# Fitting a nanobody to the strands and loops of a cupin domain

A protein surface that mixes hydrocarbon with charge poses a chemical problem. Covering its nonpolar side chains releases ordered water, but covering its charged and polar groups strips away water that the binder must replace with partners of its own. The site considered here, on a cupin domain-containing protein from an unclassified Clostridioides, is such a mixture, and the binder is a nanobody (VHH). All structures and effects on binding described here come from computational prediction, not from experiment.

Target sequence: MVEQIFKLSVPNNERIVKKVISHEDFSYLQIVLNKGDKLAKYLSNANTYITVVRGTLSICLGKQEIHQYNAGILLKIPINTKIDVKNLHDDVLELIVIKVPVS

Starting nanobody: QVQLAESGGGLVQPGGSLRLSCSASGGIFSEYDMGWYRQAPGKQRELVASILSGFGYYTNYADSVKGRFTISRDNVEKRVYLEMNNLKPEDTAVYYCNAERFGRNYWGQGTQVTVSS

Predicted structure:
Amino acid sequence: MVEQIFKLSVPNNERIVKKVISHEDFSYLQIVLNKGDKLAKYLSNANTYITVVRGTLSICLGKQEIHQYNAGILLKIPINTKIDVKNLHDDVLELIVIKVPVS
Amino acid sequence: QVQLAESGGGLVQPGGSLRLSCSASGGIFSEYDMGWYRQAPGKQRELVASILSGFGYYTNYADSVKGRFTISRDNVEKRVYLEMNNLKPEDTAVYYCNAERFGRNYWGQGTQVTVSS
Repeated sequence: MVEQIFKLSVPNNERIVKKVISHEDFSYLQIVLNKGDKLAKYLSNANTYITVVRGTLSICLGKQEIHQYNAGILLKIPINTKIDVKNLHDDVLELIVIKVPVS
Repeated sequence: QVQLAESGGGLVQPGGSLRLSCSASGGIFSEYDMGWYRQAPGKQRELVASILSGFGYYTNYADSVKGRFTISRDNVEKRVYLEMNNLKPEDTAVYYCNAERFGRNYWGQGTQVTVSS
């Protein structure tokens, strides 16, 4: 087949951080956060694109105050940005994260 | 380039414990996702445990080792560890340290773990 198939995990009441693709041009991650889950703060090492697939993303970027984004929103976050991600809502939060290295 | 060297393998009785260590040199260690893989004779290399460079150092384990093995990393000393408890004969394999970033993989030469009475 000409296509290559990758399977995402089915959300299951547990936090998921899955690196689905790791490639020289990009990495592709699936993140699932349940109510009250968060990711530890980290400094981005690549251009980062976050798509909100379902739920509501609560995010602090750099020195900014927390912002919330509903499903259907795509964020582009530049390299060297402090990222703090939480799910402060009842519904499950599912994100697709693409990281693109700076050449 | 990242260069990896494993240590801590050996012969141990069933129920015993071992701690594997992997030292890394070259590259920026904190940017690499790290992992331990193992390969028994006649079998394919399989993931044992991994620990991401980001996302709070998120860890993953093969089902066969959950609750018995613990992966950790020390970005200051540029080391990754595998604490192995309650070892079983089926854990016998060559264990390989792995560093991965954007599809590029680096491997150590491996350390033998043998679990036998």

Residues are numbered sequentially along each chain, without an antibody numbering scheme. In the starting model, the binder's D33 in CDR1 and E100 in CDR3 form salt bridges with target K19. From CDR2, F55 and Y58 cover a largely nonpolar area around target V17, while F102 and G103 in CDR3 meet the stretch from target S22 to S27. Each variant is made from the best design so far and compared with it.

## 1. R101T

R101T leaves predicted binding about the same. In CDR3, the arginine only grazes target S22 and N45, and the shorter threonine makes no lasting contact. The long, charged side chain appears to contribute little in this design. With nothing gained, R101 stays.

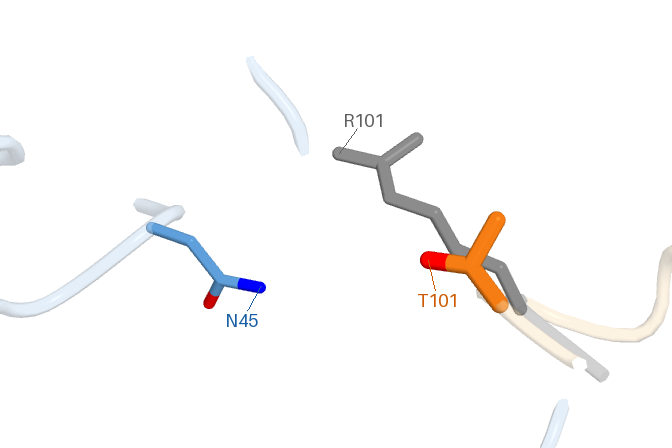
R101T near target N45, with the old side chain in gray, the new one in orange and target residues in blue. Each close-up shows one of several predicted models, with close polar atoms joined by dashes; the discussion ignores those that don't recur across predictions.

## 2. D33Y

The D33Y variant is a far poorer predicted binder. Aspartate at this CDR1 position pairs with target K19, whereas the tyrosine variant cannot be placed on the target with confidence. A likely reason is that a neutral ring cannot replace the carboxylate as a partner for the lysine's positive charge. D33 is retained.

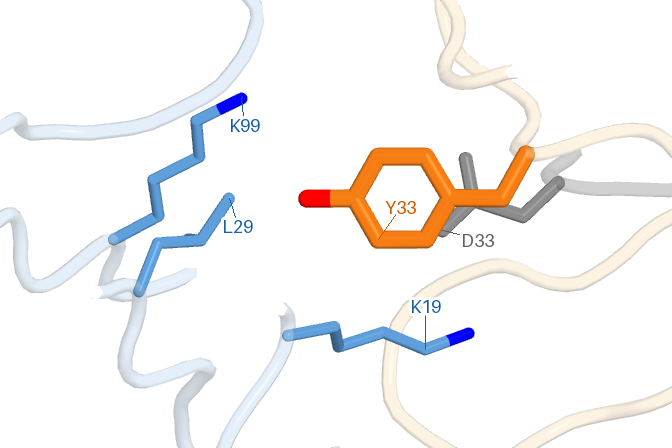
D33Y with target K19, L29 and K99.

## 3. Y58R

Y58R is far inferior by the score, and the change is dropped. The CDR2 tyrosine lies against target R15 and V17 and forms a hydrogen bond to the R15 backbone. With arginine, the model finds no reliable arrangement of the complex. Replacing a rigid ring with a flexible cation probably sacrifices packing while bringing like charges together.

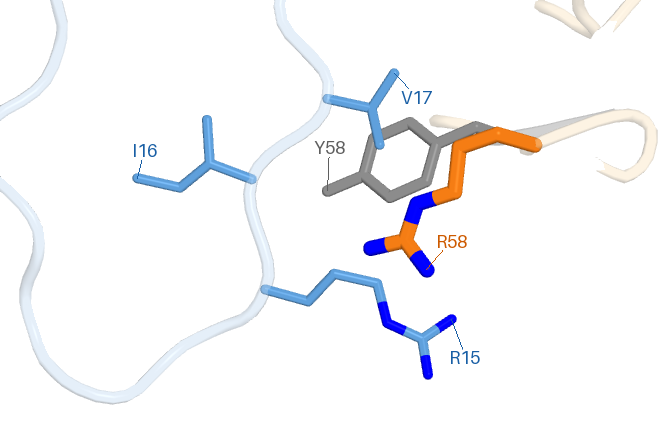
Y58R with target R15, I16 and V17.

## 4. G54F

With G54F, the score is essentially unchanged. The CDR2 glycine has no persistent target contact, and the new phenylalanine reaches target L29 and Y42. However, the binder's neighboring F55 loses its own contact with L29. One ring may simply be taking over surface from the other, so G54 remains.

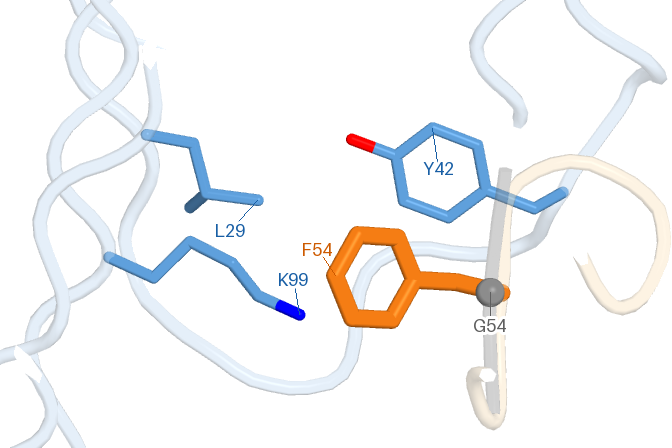
G54F with target L29, Y42 and K99.

## 5. F102I

F102I gives a much poorer predicted binder. This CDR3 phenylalanine nestles among target E24, F26, S27, K99 and P101, and its backbone forms a hydrogen bond with that of E24. The isoleucine variant has no dependable binding geometry. Isoleucine is also hydrophobic, so the ring's flat shape and reach probably matter. F102 is kept.

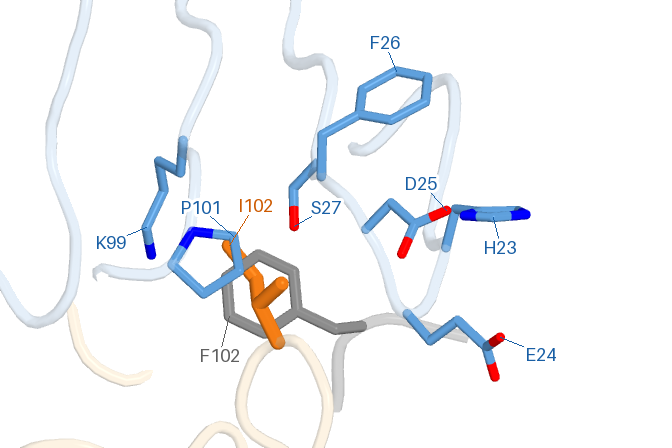
F102I with target E24, F26, S27, K99, P101 and their neighbors.

## 6. Y58L

By the score, Y58L is inferior. Leucine keeps the contacts with target R15 and V17 and adds L39, but it loses the tyrosine's hydrogen bond to the R15 backbone. Nearby, the binder's T59 gains a backbone hydrogen bond to R15, while F55 loses touch with V17. A branched side chain may cover this surface less well than a flat ring. The change is not carried forward.

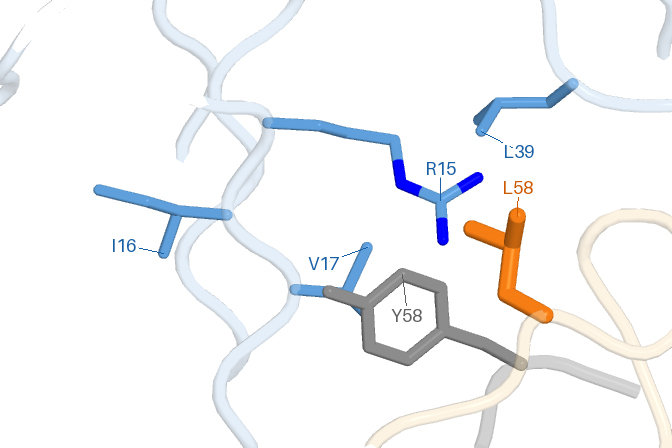
Y58L with target R15, I16, V17 and L39.

## 7. D33I

Introducing D33I makes the nanobody a far poorer predicted binder. The salt bridge to target K19 is no longer possible, and the model cannot settle on a bound position. Isoleucine is much smaller than tyrosine yet fares similarly, which points to the missing carboxylate as the shared cause. The aspartate stays.

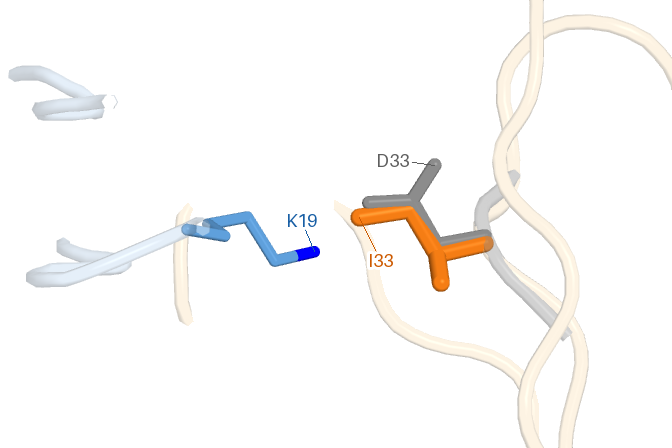
D33I beside target K19, with the variant laid onto the earlier design's pose.

## 8. L52W

L52W yields a poorer predicted binder. The CDR2 leucine only brushes target V17, whereas tryptophan presses against V17, K19 and L29. At the same time, the binder's F55 loses its contact with V17. The large indole may crowd its neighbor, so that touching more of the target does not produce a better fit. The design keeps L52 at this step.

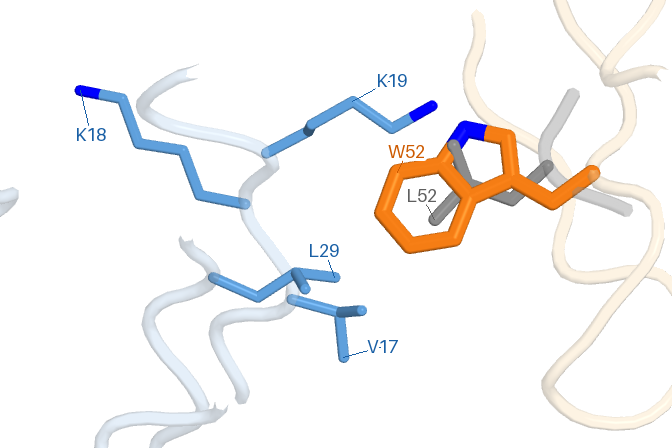
L52W with target V17, K18, K19 and L29.

## 9. F102Y

The F102Y variant is inferior by the score and is set aside. Tyrosine preserves the ring that lies between target F26, P101 and their neighbors, yet the resulting complex is uncertain. The added hydroxyl may lack room or a hydrogen-bonding partner, although no reliable contacts are available to confirm this.

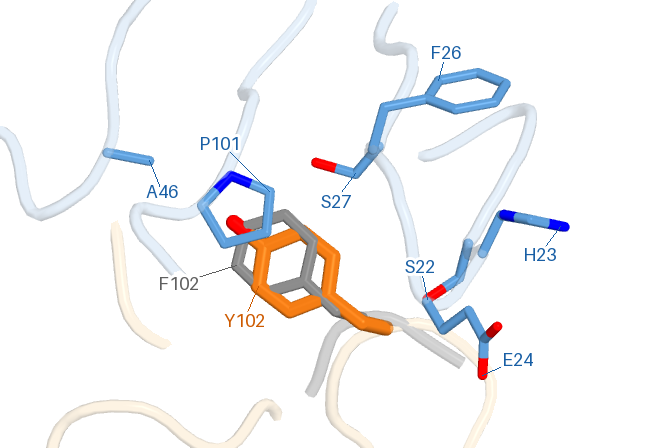
F102Y with target E24, F26, S27, A46, P101 and nearby residues.

## 10. G103S

G103S produces a better predicted binder. Serine preserves the hydrogen bond from this CDR3 position's backbone to target S22 and adds contact with H23. Elsewhere in the binder, S53 gains a hydrogen bond to target N45, R101 gains one to the N45 backbone, and F55 reaches V97. Serine is less flexible than glycine, so it may steady the loop and help the whole interface settle. This variant becomes the best design so far.

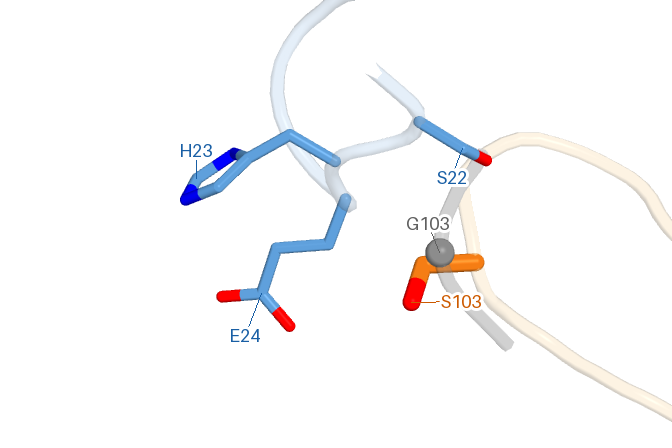
G103S with target S22, H23 and E24.

## 11. Y58F

Y58F is superior by the score and is carried forward alongside G103S. Phenylalanine gives up the hydrogen bond to the target's R15 backbone, but it still lies against R15 and V17 and now meets I16. The binder's S103 also gains a hydrogen bond to the backbone of target E24. Taken with the arginine and leucine variants, this suggests that the aromatic ring is the useful feature at position 58 and that the hydroxyl is dispensable.

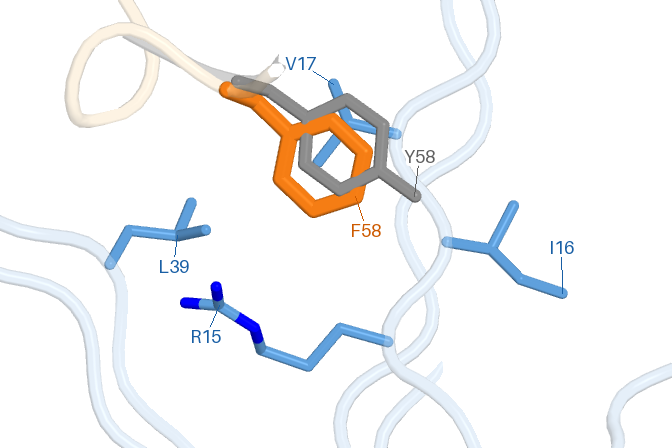
Y58F with target R15, I16, V17 and L39.

## 12. E31R

E31R makes no appreciable difference to predicted binding. The CDR1 glutamate makes only glancing contact with target N45, and arginine rests against it more fully. Tolerance of a charge reversal suggests that this position lies at the edge of the interface, where water can accommodate either charge. E31 is left in place.

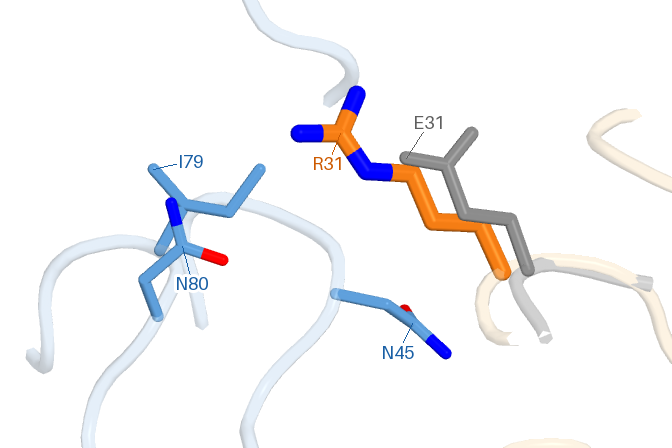
E31R with target N45, I79 and N80.

## 13. L52F

The L52F variant is a better predicted binder. In the best design so far, leucine contacts only target V17, and phenylalanine extends this to K19 and L29. The binder's F102 loses its backbone hydrogen bond with target E24, but the balance is still favorable. Tryptophan reached the same residues in the starting design, at the expense of F55's contact with V17. The smaller ring seems to fill the space without that crowding, and L52F joins G103S and Y58F.

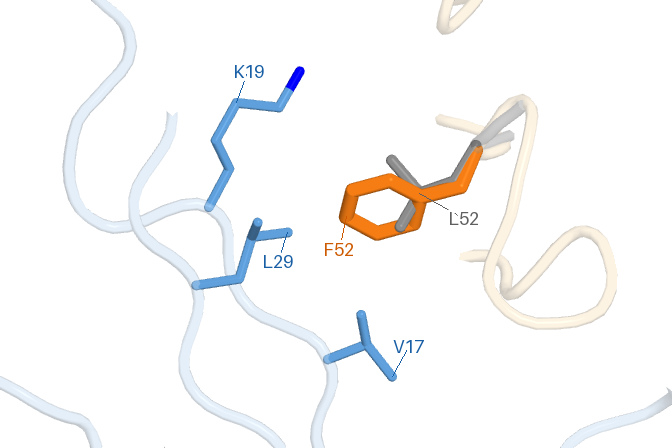
L52F with target V17, K19 and L29.

## 14. D33N

D33N is far inferior by the score. Asparagine is nearly the same size as aspartate but is uncharged, and the salt bridge to target K19 dwindles to a faint contact. The binder's N60 loses a hydrogen bond to the V17 backbone, while S103 rearranges its bonding to S22 and loses its bond to the E24 backbone. Because shape is so nearly conserved, this is the clearest evidence that position 33 needs its negative charge. D33 stays.

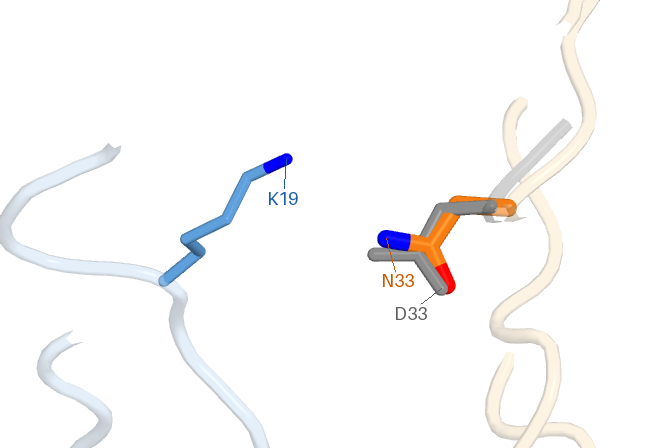
D33N beside target K19.

## 15. F52N

With F52N, the nanobody becomes a much poorer predicted binder. The ring that covers target V17, L29 and part of K19 gives way to a short polar amide, and no trustworthy model of the complex emerges. Asparagine probably leaves the space underfilled and offers polar atoms to a largely hydrocarbon surface. F52 is retained.

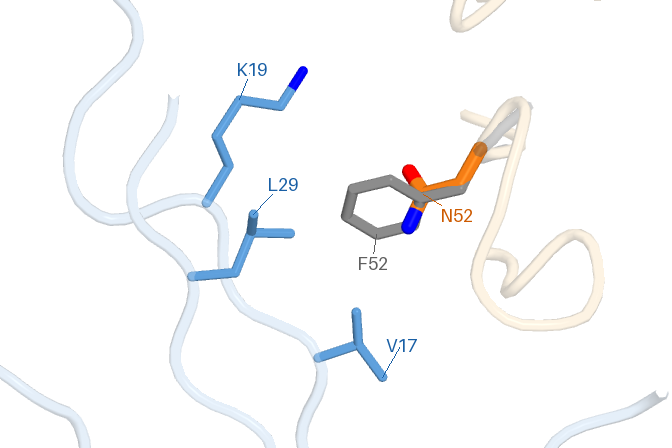
F52N with target V17, K19 and L29.

## 16. F55Y

By the score, F55Y is far inferior. This CDR2 phenylalanine sits among target V17, L29, I31, L39, Y42, V97 and K99, and tyrosine keeps all of these contacts except V97 and K99. Hydrogen bonds also disappear between binder S53 and target N45, between the backbones of binder G56 and target A40, and between binder S103 and the target's E24 backbone. The hydroxyl may be hard to bury in this nonpolar pocket, shifting the ring and the loop around it. The change is discarded.

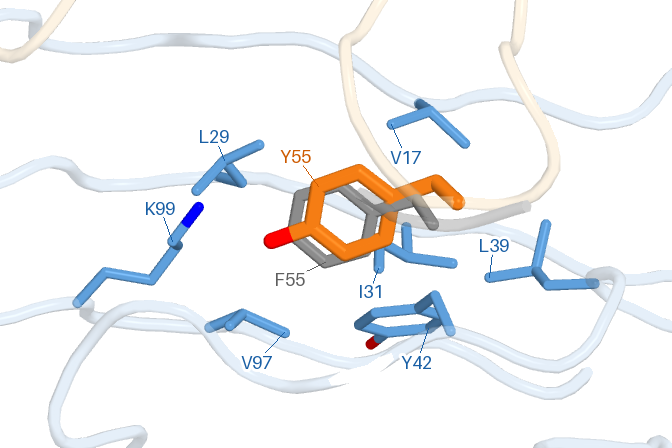
F55Y with target V17, L29, I31, L39, Y42, V97 and K99.

## 17. F102N

F102N results in a far poorer predicted binder. In the best design so far, the ring contacts target E24, F26, S27, A46, K99 and P101, whereas the asparagine variant has no convincing placement. A small amide presumably cannot fill this recess. Together with the isoleucine and tyrosine variants, the result suggests a preference for an unsubstituted aromatic ring, and F102 stays.

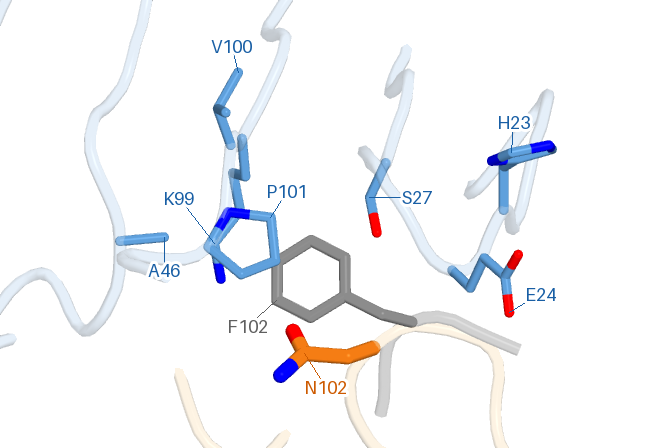
F102N with target E24, S27, A46, K99, P101 and their neighbors.

## The resulting design

The best design overall is variant 13, which carries L52F/Y58F/G103S. It is a far better predicted binder than the starting nanobody, and its interface is modelled with confidence.

Final sequence: QVQLAESGGGLVQPGGSLRLSCSASGGIFSEYDMGWYRQAPGKQRELVASIFSGFGYFTNYADSVKGRFTISRDNVEKRVYLEMNNLKPEDTAVYYCNAERFSRNYWGQGTQVTVSS

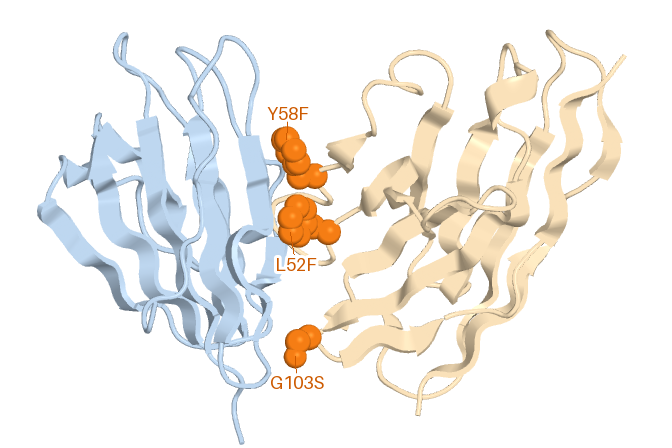
The whole final complex, with the target in pale blue, the binder in pale orange and the side chains that differ from the start as orange spheres.

## What this target wants from a binder

The predictions favor a cluster of CDR2 phenylalanines over the target's nonpolar strand surface. Binder F52 covers V17, K19 and L29, F55 fills the pocket that includes I31, L39, Y42 and V97, and F58 lies along R15 to V17. From CDR3, F102 occupies a separate recess by target F26 and P101.

The models also favor negative charge beside target K19, supplied by binder D33 and E100, although only D33 is tested here. At binder position 103, serine is preferred to glycine and meets target S22 to E24. Hydrogen bonds from binder S53, G56, N60 and R101 complete the modelled interface. The changes tried at positions 31, 54 and 101 make little difference.

The predictions argue against neutral residues at binder position 33, a hydroxyl on the rings at 55 and 102, and a small polar side chain at 52 or 102. They also disfavor tryptophan at 52, arginine at 58, and branched aliphatic side chains at 58 and 102. Overall, they favor plain aromatic rings sized to the available space, with a carboxylate kept beside the target's K19.